Tuning a nanobody against a PIN domain nuclease

The target was a PIN domain nuclease from Spirochaetia, possibly one domain of a larger protein: MILVDSSVWIDFFKGKENTIPLIELIENNTICINDLILAELLPSVVHKREKELVELLNSITKLDLVVNWNQITSMQILNLKNGINKVGIPDLIIAQNAIEHGVELFSIDNHFFLMEKIHGYKMYNTKN

The starting binder was a nanobody of 112 residues: EVQLVESGGGLVQAGGSLRLSCVASGILVRKKLMAWYRQPPGNERDWVATIQRGGSKEADSVKGRFTVSRDNAKNTLYLQMNSLEPEDTATYYCWDVLNDIWGQGTLVTVSS

Structure prediction before any mutation:
């Protein structure tokens, strides 16, 4: 299972070529989502009345999202100790969710690539 | 009172193995984010491994050779070090990241 963050979804909605791997993952039923990512995506999709995208997003396997705030705080302290700066709380929550469910993370946000070096998750590699 | 006490260091030949222990008191290591760092002689402390709820990560320089783990019943963090190289010579420290508490360190010397 591969957790797909908002950065990839937003580019997918815009039809960008860097999201071609996402089409295959959807067709193979290999992706997952969480409530944080849904909360980031659904408002604009509903506002634009994109009913087919709403159905797609709501059909994706949803990971249970439980935030351990002490772990979030510790992850940020470790980030700063290792020169990884300005990571937002939503990104920390997404990384924690991927770690706890043992899933790969598909994202274009550079912070996730930096955090991968010191935290217990892996980025999905789109280049085989 | 919170303490972290490392042990298991010593002199070992290249290719050998050691298991370092970090015994915690005054806190529980269970589900906490904990880290191992090492300080080679004359150098800064370098990150070696992280363990947290749901996962762990070891530095690329030690990947495949070192493994971090914990035993919640013994309130102990471990660093299993295999295929040791002279470049692994350092004082090794465990760190309770949230509380900013370090152990005293344990010296590992790898001879060629």
């Amino acid at each position: 299972m591969i957790l797909v963050d908002s950065s990839v979804w937003i580019d997918f909605f815009k039809g960008k070529e860097n999201t071609i791997p996402l089409i295959e993952l959807i067709e193979n039923n290999t992706i997952c989502i969480n409530d944080l990512i849904l909360a980031e995506l659904l408002p604009s999709v509903v506002h634009k009345r994109e009913k087919e995208l709403v159905e797609l997003l709501n059909s994706i396997t949803k990971l249970d999202l439980v935030v351990n705030w002490n772990q979030i705080t510790s992850m940020q302290i470790l980030n700063l100790k290792n020169g990884i700066n300005k990571v937002g709380i939503p990104d920390l929550i997404i990384a924690q969710n991927a770690i706890e469910h043992g899933v790969e993370l598909f994202s274009i946000d550079n912070h996730f690539f930096l955090m991968e070096k010191i935290h217990g998750y892996k980025m999905y590699n789109t280049k085989n | 009172e919170v303490q972290l006490v490392e042990s298991g260091g010593g002199l070992v030949q290249a290719g050998g193995s050691l298991r370092l222990s970090c015994v915690a008191s005054g806190i529980l290591v269970r589900k906490k984010l904990m880290a191992w760092y090492r300080q080679p002689p004359g150098n800064e402390r370098d990150w070696v491994a992280t363990i947290q709820r749901g996962g762990s990560k070891e530095a690329d320089s030690v990947k495949g050779r070192f493994t971090v783990s914990r035993d919640n019943a013994k309130n102990t963090l471990y660093l299993q070090m295999n295929s040791l190289e002279p470049e692994d010579t350092a004082t090794y420290y465990c760190w309770d990241v949230l509380n900013d508490i370090w152990g005293q360190g344990t010296l590992v010397t790898v001879s060629s």

All structures and binding outcomes here are computational estimates, and none has been measured. Positions run sequentially along each chain and do not follow an antibody numbering scheme.

The site on the target comprised a helical stretch from N70 to N82, the helical residues I99 and E100, and a segment from E116 to K122 that passed from helix into loop. The first stretch was met by the binder's L33 in CDR1, W95, V97 and L98 in CDR3, and framework residues Y37 and W102. In CDR2, Q52 and R53 reached target I99 and E100, while T50 spanned target L78 and I118. Binder K57 and framework W47 lay along the last segment.

In each round, a script made one or more substitutions in the baseline, meaning the best design so far.

Round 1. A computational check of K to D at position 31 suggested a better binder. The lysine in CDR1 had no lasting contact with the target, and the aspartate only grazed target Q71. Reversing the charge may have helped the local electrostatics or the loop's shape, but so faint a contact did not explain the gain. D31 was carried forward in the new baseline.

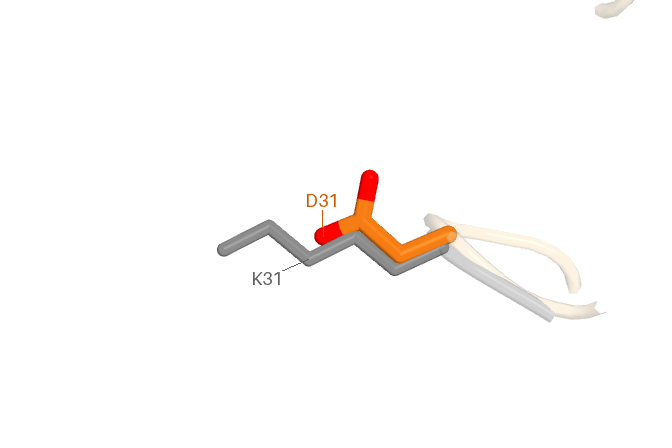
K to D at binder position 31, with the old side chain gray and the new one orange; target residues, blue in close-ups, are too distant to appear here. Dashes in these pictures mark polar contacts in a single prediction; the text goes by what most predictions agree on, which may be fewer bonds.

Round 2. For the variant with L to I at position 33 and G to E at position 54, predicted binding strength fell sharply. Binder L33 had rested against target S74 and M75, and G54 had brushed target I99. Afterwards the nanobody could not be placed reliably. A glutamate near target E100 could have caused charge repulsion, though the substitutions were not tested separately.

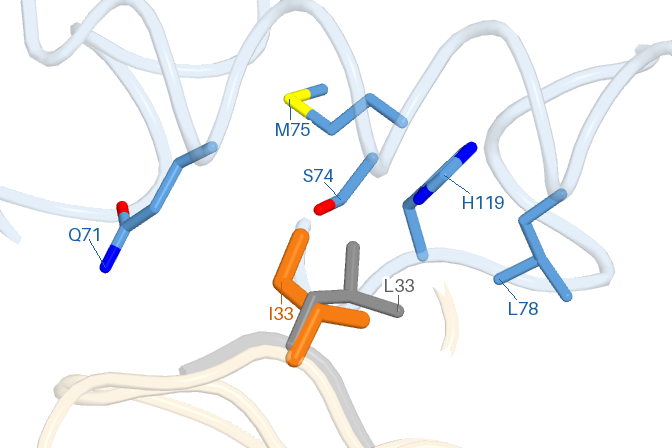
L to I at binder position 33, with target Q71, S74, M75, L78 and H119.

Round 3. With G to S at position 55 and K to R at position 57 applied, binding was predicted to be much reduced. In CDR2, the serine settled against target G120, which the glycine had only skimmed. The arginine kept the lysine's hydrogen bonds to the backbone of target E116 and Y121 and also bonded to that of H119. Binder Q52, however, lost its packing against target I99, so the new contacts may have come at the cost of the loop's overall fit.

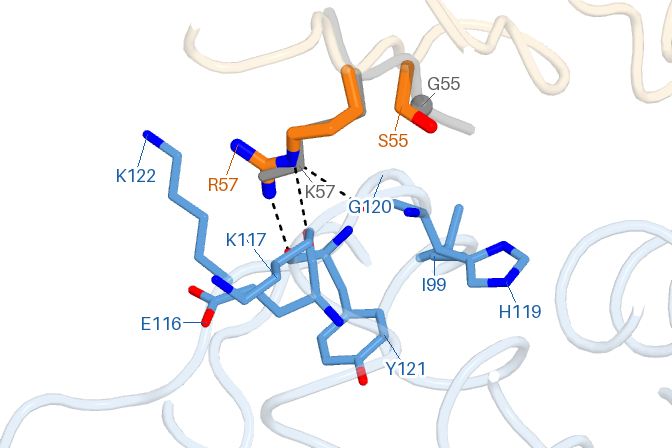
G to S at binder position 55 and K to R at position 57, with target residues including I99, E116, H119, G120 and Y121.

Round 4. The model said that Q to Y at position 52 and V to H at position 97 greatly weakened the interface. Binder Q52 had lain against target I99, and V97 against target S74 and I77. The variant had no dependable bound structure. Both substitutions introduced rings, so crowding was plausible at either position.

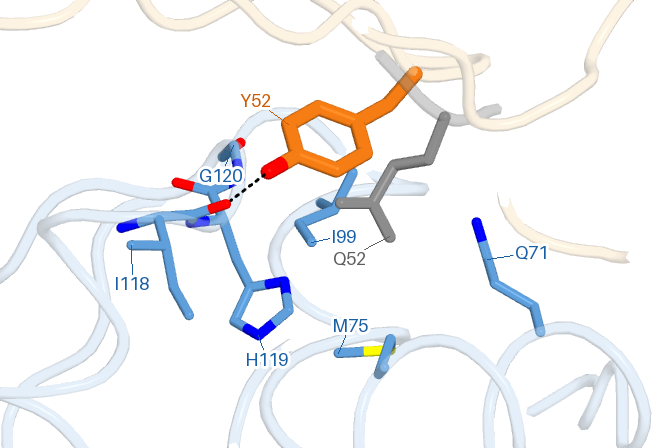
Q to Y at binder position 52, with target residues including Q71, M75, I99 and H119.

Round 5. Checked in silico, L to N at position 33 with K to R at position 57 looked like a wash, and the baseline stayed. The asparagine gave up the leucine's packing against target M75, kept S74, and hydrogen-bonded to the backbone of Q71. R57 made the same bonds as in round 3. Binder D31 and Q52 gained hydrogen bonds to target Q71 and H119 respectively, but binder R53 lost its salt bridge to target E100. Gains and losses may have cancelled. That R57 was tolerated here cast some suspicion on S55 in round 3.

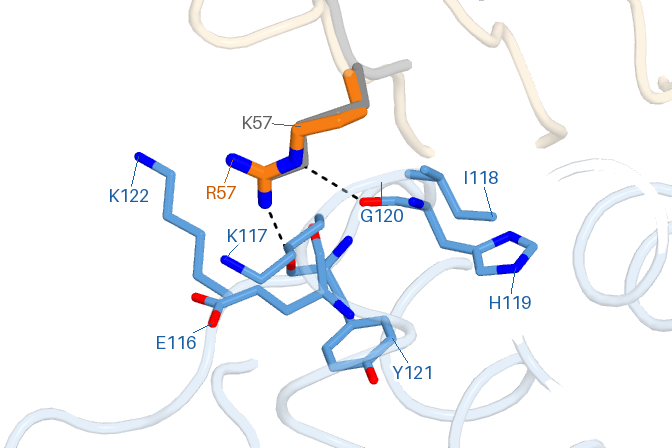
K to R at binder position 57, beside target E116 through K122.

Round 6. For the variant with L to F at position 33, computed binding strength dropped steeply. The leucine's fit against target S74 and M75 gave way to a complex that could not be modelled with confidence. Phenylalanine is also hydrophobic, so its larger, rigid ring was the likely problem.

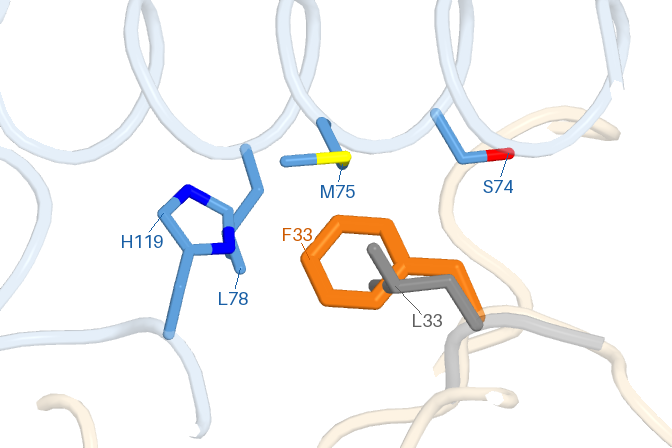
L to F at binder position 33, laid onto the earlier design's pose, with target S74, M75, L78 and H119.

Round 7. With R replacing L at position 33, binding was expected to be far weaker. Again no trustworthy arrangement emerged. Arginine is long and charged, probably a poor match for the space that leucine filled beside target S74 and M75. Together with the tolerated asparagine variant, this pointed to a size limit.

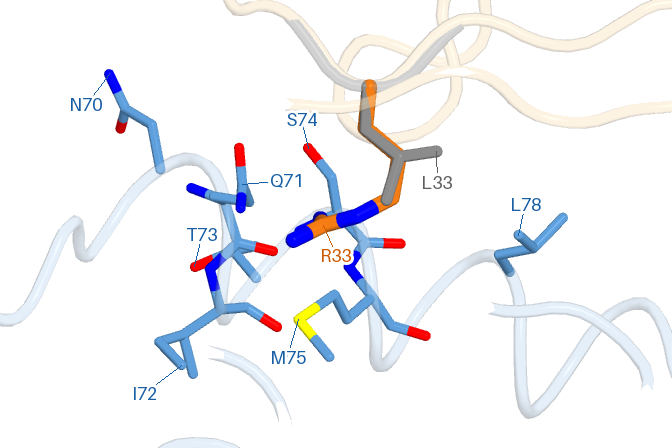
L to R at binder position 33, laid onto the earlier design's pose, with target N70 through M75 and L78.

Round 8. According to the model, Q to N at position 52 weakened the interface severely. The glutamine had packed against target I99, whereas the asparagine only brushed I99, H119 and G120. Both carry an amide, but asparagine is one methylene shorter, which suggested that reach mattered at this CDR2 position.

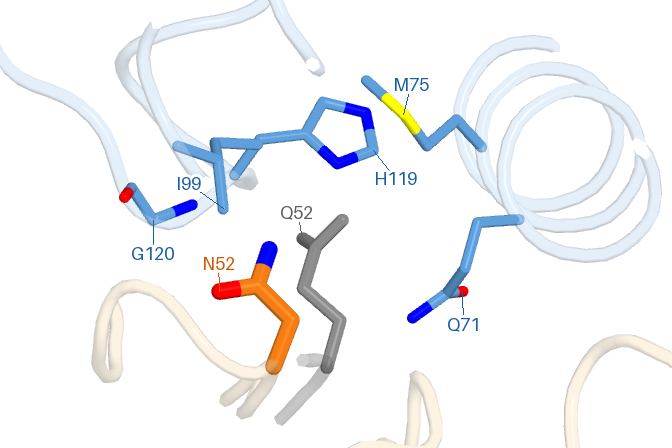
Q to N at binder position 52, with target Q71, M75, I99, H119 and G120.

Round 9. In silico, L to I at position 33 with T to S at position 50 looked like a downgrade. The isoleucine kept the leucine's contacts with target S74 and M75. The serine lost the threonine's packing against target L78 and its hydrogen bond to the backbone of I118, leaving only light contact, while binder K57 picked up target K117. Threonine's methyl group may have helped both to pack and to orient its hydroxyl, although I33 could have shared the blame.

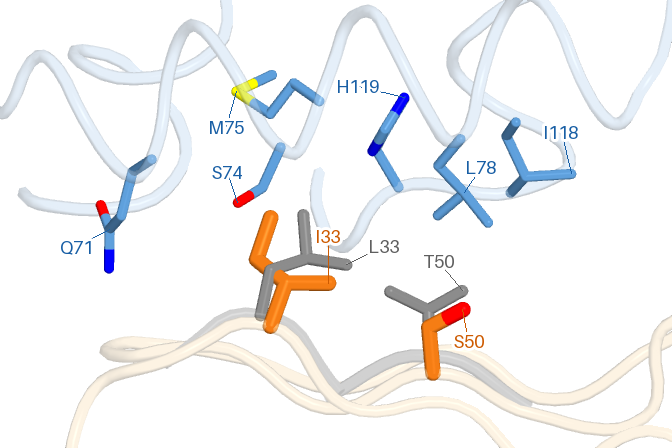
L to I at binder position 33 and T to S at position 50, with target residues including S74, M75, L78 and I118.

Round 10. For the variant with S to P at position 56 and V to I at position 97, predicted binding strength shrank greatly. The proline lost the serine's light touch on target G120, and neighbouring binder K57 lost its hydrogen bond to the backbone of target Y121. The isoleucine kept target S74 and I77 and added L78. Proline may have bent CDR2 unfavorably, but a cost from the larger residue at 97 could not be excluded.

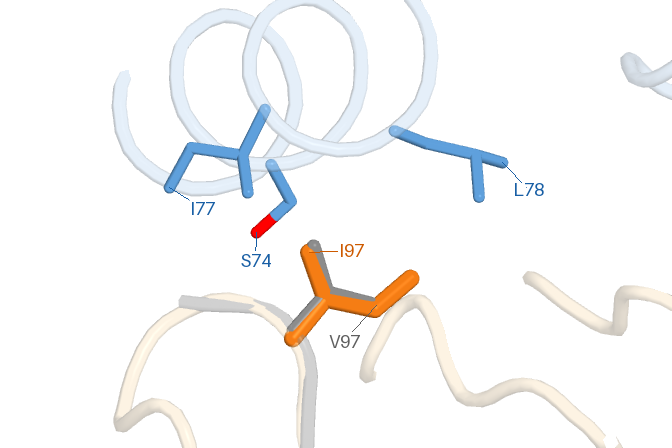
V to I at binder position 97, with target S74, I77 and L78.

Round 11. With V to E at position 97 applied, modelled binding was heavily reduced. The valine had sat against target S74 and I77, and the variant found no convincing placement. Burying a carboxylate beside target I77 and L78 would presumably strip away its water without offering a charged partner.

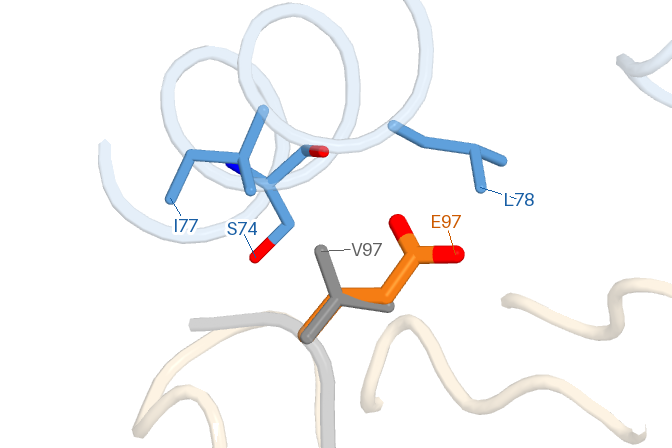
V to E at binder position 97, laid onto the earlier design's pose, with target S74, I77 and L78.

Round 12. The model indicated that G to H at position 55 left the interface much weaker. The histidine pressed against target I99 and G120, which the glycine had hardly reached. Binder Q52 traded its packing against target I99 for a hydrogen bond to Q71, and binder K57 gained contact with target K117. As in round 3, a side chain at 55 coincided with Q52 leaving its partner, suggesting that glycine helped CDR2 sit properly.

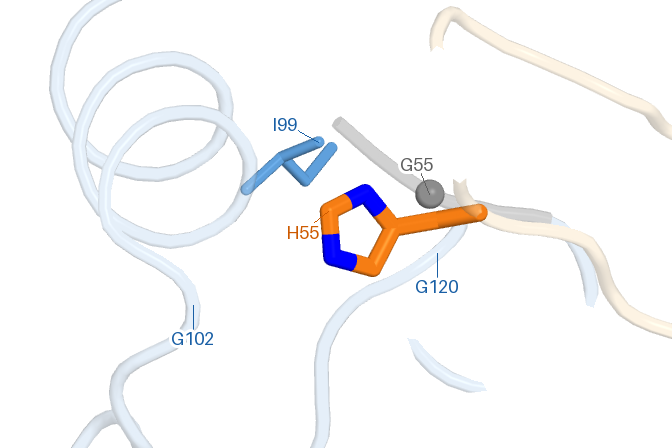
G to H at binder position 55, with target I99, G102 and G120.

Round 13. Checked computationally, G to A at position 54 with G to D at position 55 looked like a major downgrade. Both glycines had lightly touched target I99, and the second also G120. With both replaced, the binding mode was uncertain. Lost backbone freedom at 55 would fit the earlier rounds, but neither substitution was isolated.

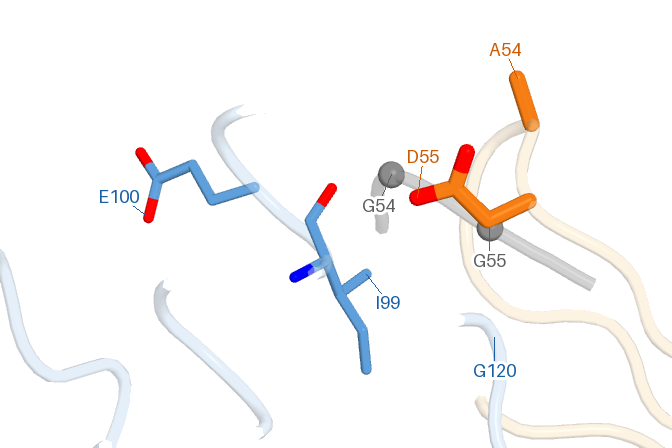
G to A at binder position 54 and G to D at position 55, with target I99, E100 and G120.

Round 14. For the variant with V to L at position 97, expected binding strength plunged. No reliable complex was obtained, so any replacement for the valine's contacts with target S74 and I77 was unknown. Leucine is hydrophobic too, but is longer and branches farther from the backbone. This stretch of helix apparently selected for shape as well.

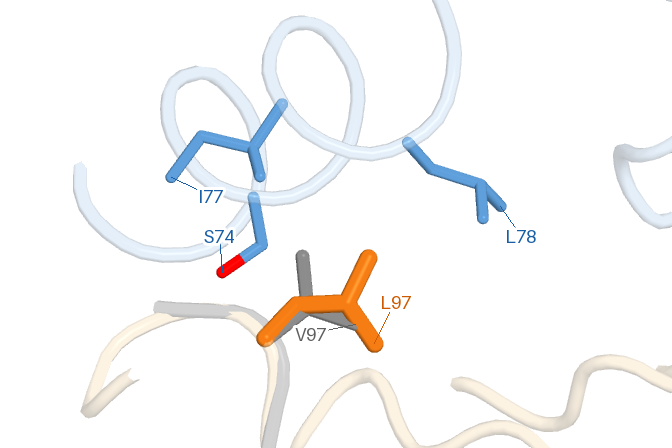
V to L at binder position 97, with target S74, I77 and L78.

Round 15. With L to I at position 28 and G to K at position 54 applied, binding was predicted to be enhanced. Position 28, in CDR1, had no persistent target contact before or after. At 54, a glancing contact with target I99 became packing against E100. A positive side chain beside that acid was a plausible benefit, although K54 showed no salt bridge and I28 may have helped indirectly. Both substitutions joined D31 in the baseline.

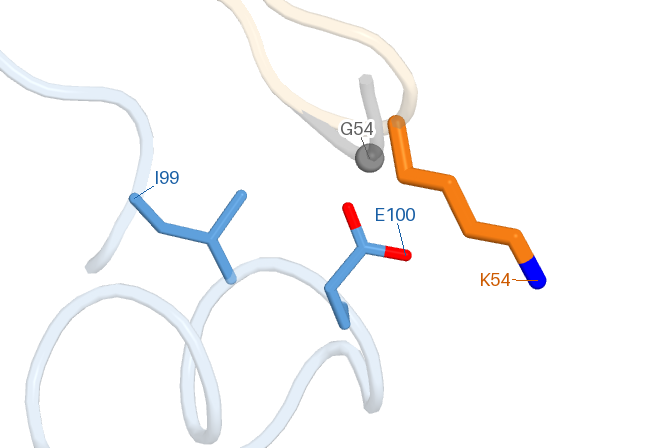
G to K at binder position 54, with target I99 and E100.

Round 16. The model said that D to K at position 31 and K to G at position 54 weakened the interface greatly. Binder D31 had no regular contact in this baseline, and K31 just grazed target Q71. The glycine gave up the lysine's packing against target E100, which binder R53 took up. Since only I28 now differed from the starting design, that substitution evidently could not sustain the gains alone.

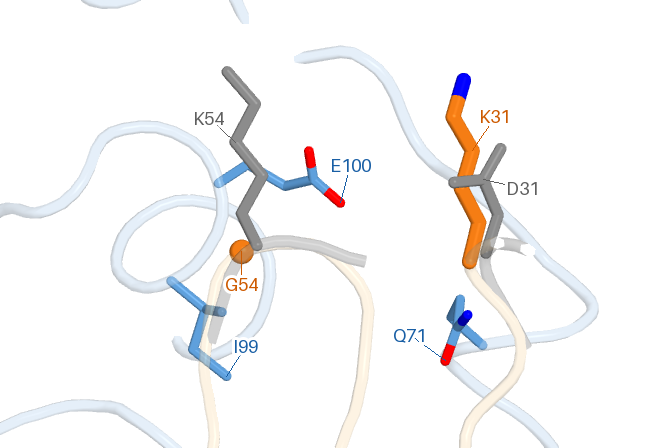
D to K at binder position 31 and K to G at position 54, with target Q71, I99 and E100.

Round 17. In silico, K to Y at position 54 with V to N at position 97 looked like a large step down. The lysine had lain against target E100 and the valine against target S74 and I77, but the variant could not be positioned with any certainty. Either removing a positive charge near the acid or putting a polar amide beside I77 could have been responsible.

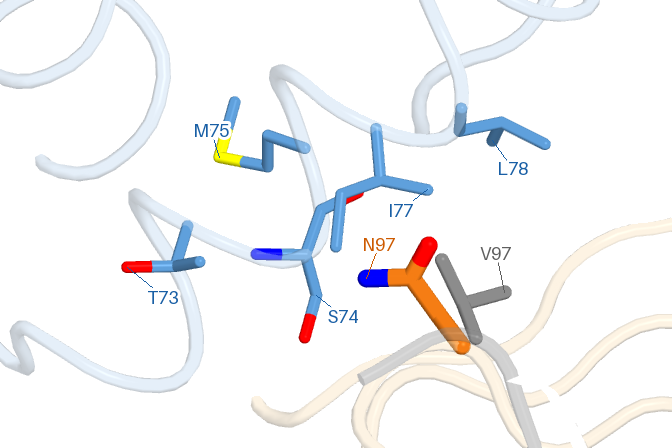
V to N at binder position 97, laid onto the earlier design's pose, with target T73, S74, M75, I77 and L78.

Round 18. For the variant with K to H at position 54 and K to M at position 57, computed binding strength declined. The histidine packed against target I99 as well as E100 and hydrogen-bonded to the latter. The methionine stayed against target I118 and H119 but, lacking lysine's amino group, lost the bond to the backbone of Y121. Binder Q52 also switched its hydrogen bond from the backbone of target G120 to Q71. Losing these backbone bonds, or the positive charges, may have outweighed the additions.

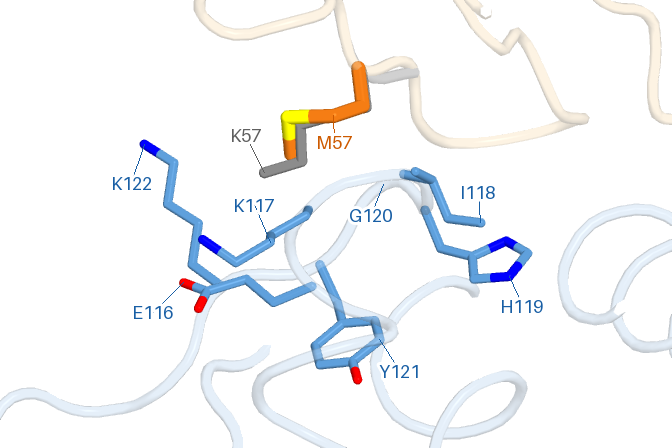
K to M at binder position 57, beside target E116 through K122.

Round 19. With R to H at position 53 and L to V at position 98 applied, predicted binding was far lower. The arginine's salt bridge to target E100 became a hydrogen bond from the shorter, mostly neutral histidine. In CDR3, the valine met target S74 in place of the leucine's partners, N70 and T73. Lost charge pairing and lost reach were both plausible causes.

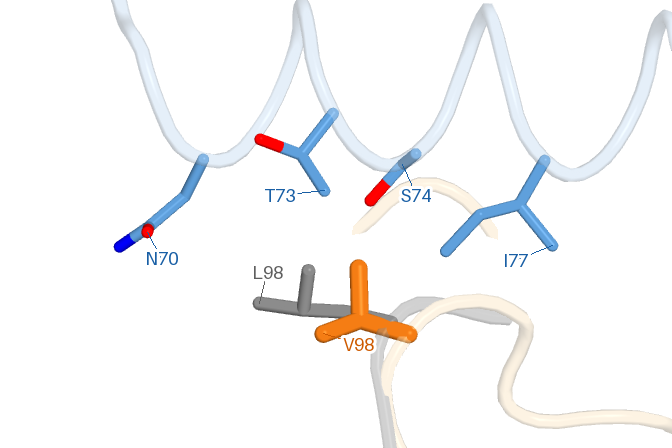
L to V at binder position 98, with target N70, T73, S74 and I77.

The best design overall came from round 15: EVQLVESGGGLVQAGGSLRLSCVASGIIVRDKLMAWYRQPPGNERDWVATIQRKGSKEADSVKGRFTVSRDNAKNTLYLQMNSLEPEDTATYYCWDVLNDIWGQGTLVTVSS

It carried L to I at position 28, K to D at position 31 and G to K at position 54. It was predicted to bind far better than the starting nanobody, and its interface was modelled with confidence.

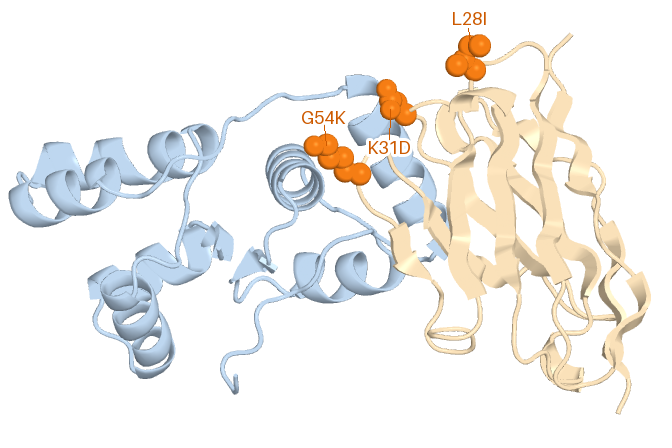
The whole final complex, with the target pale blue, the binder pale orange and the side chains that differ from the start as orange spheres.

Along the target's N70 to N82 stretch, the predictions favored closely fitting aliphatic side chains: binder L33, V97 and L98. Bulky residues at 33 fared badly, although asparagine was tolerated in one pairing. Every variant that replaced V97 did far worse, even with leucine as the only change. Binder Y37, W95 and W102 packed around target K81, and W47 against target K117 and I118, but these aromatic residues were never varied.

Near target E100, the predictions favored the positive pair R53 and K54, with the caveat that these positions only changed alongside others. Toward target I118 to Y121, they favored side chains able to hydrogen-bond to the backbone: binder T50, Q52 with its full reach, and K57, for which arginine may be an alternative. Aspartate was preferred to lysine at binder position 31, for reasons the contacts did not reveal. The changes to avoid, on these predictions, were enlarging 33 or 97, putting an acid at 97, shortening Q52, and giving G55 a side chain, even one that appeared to touch more of the target.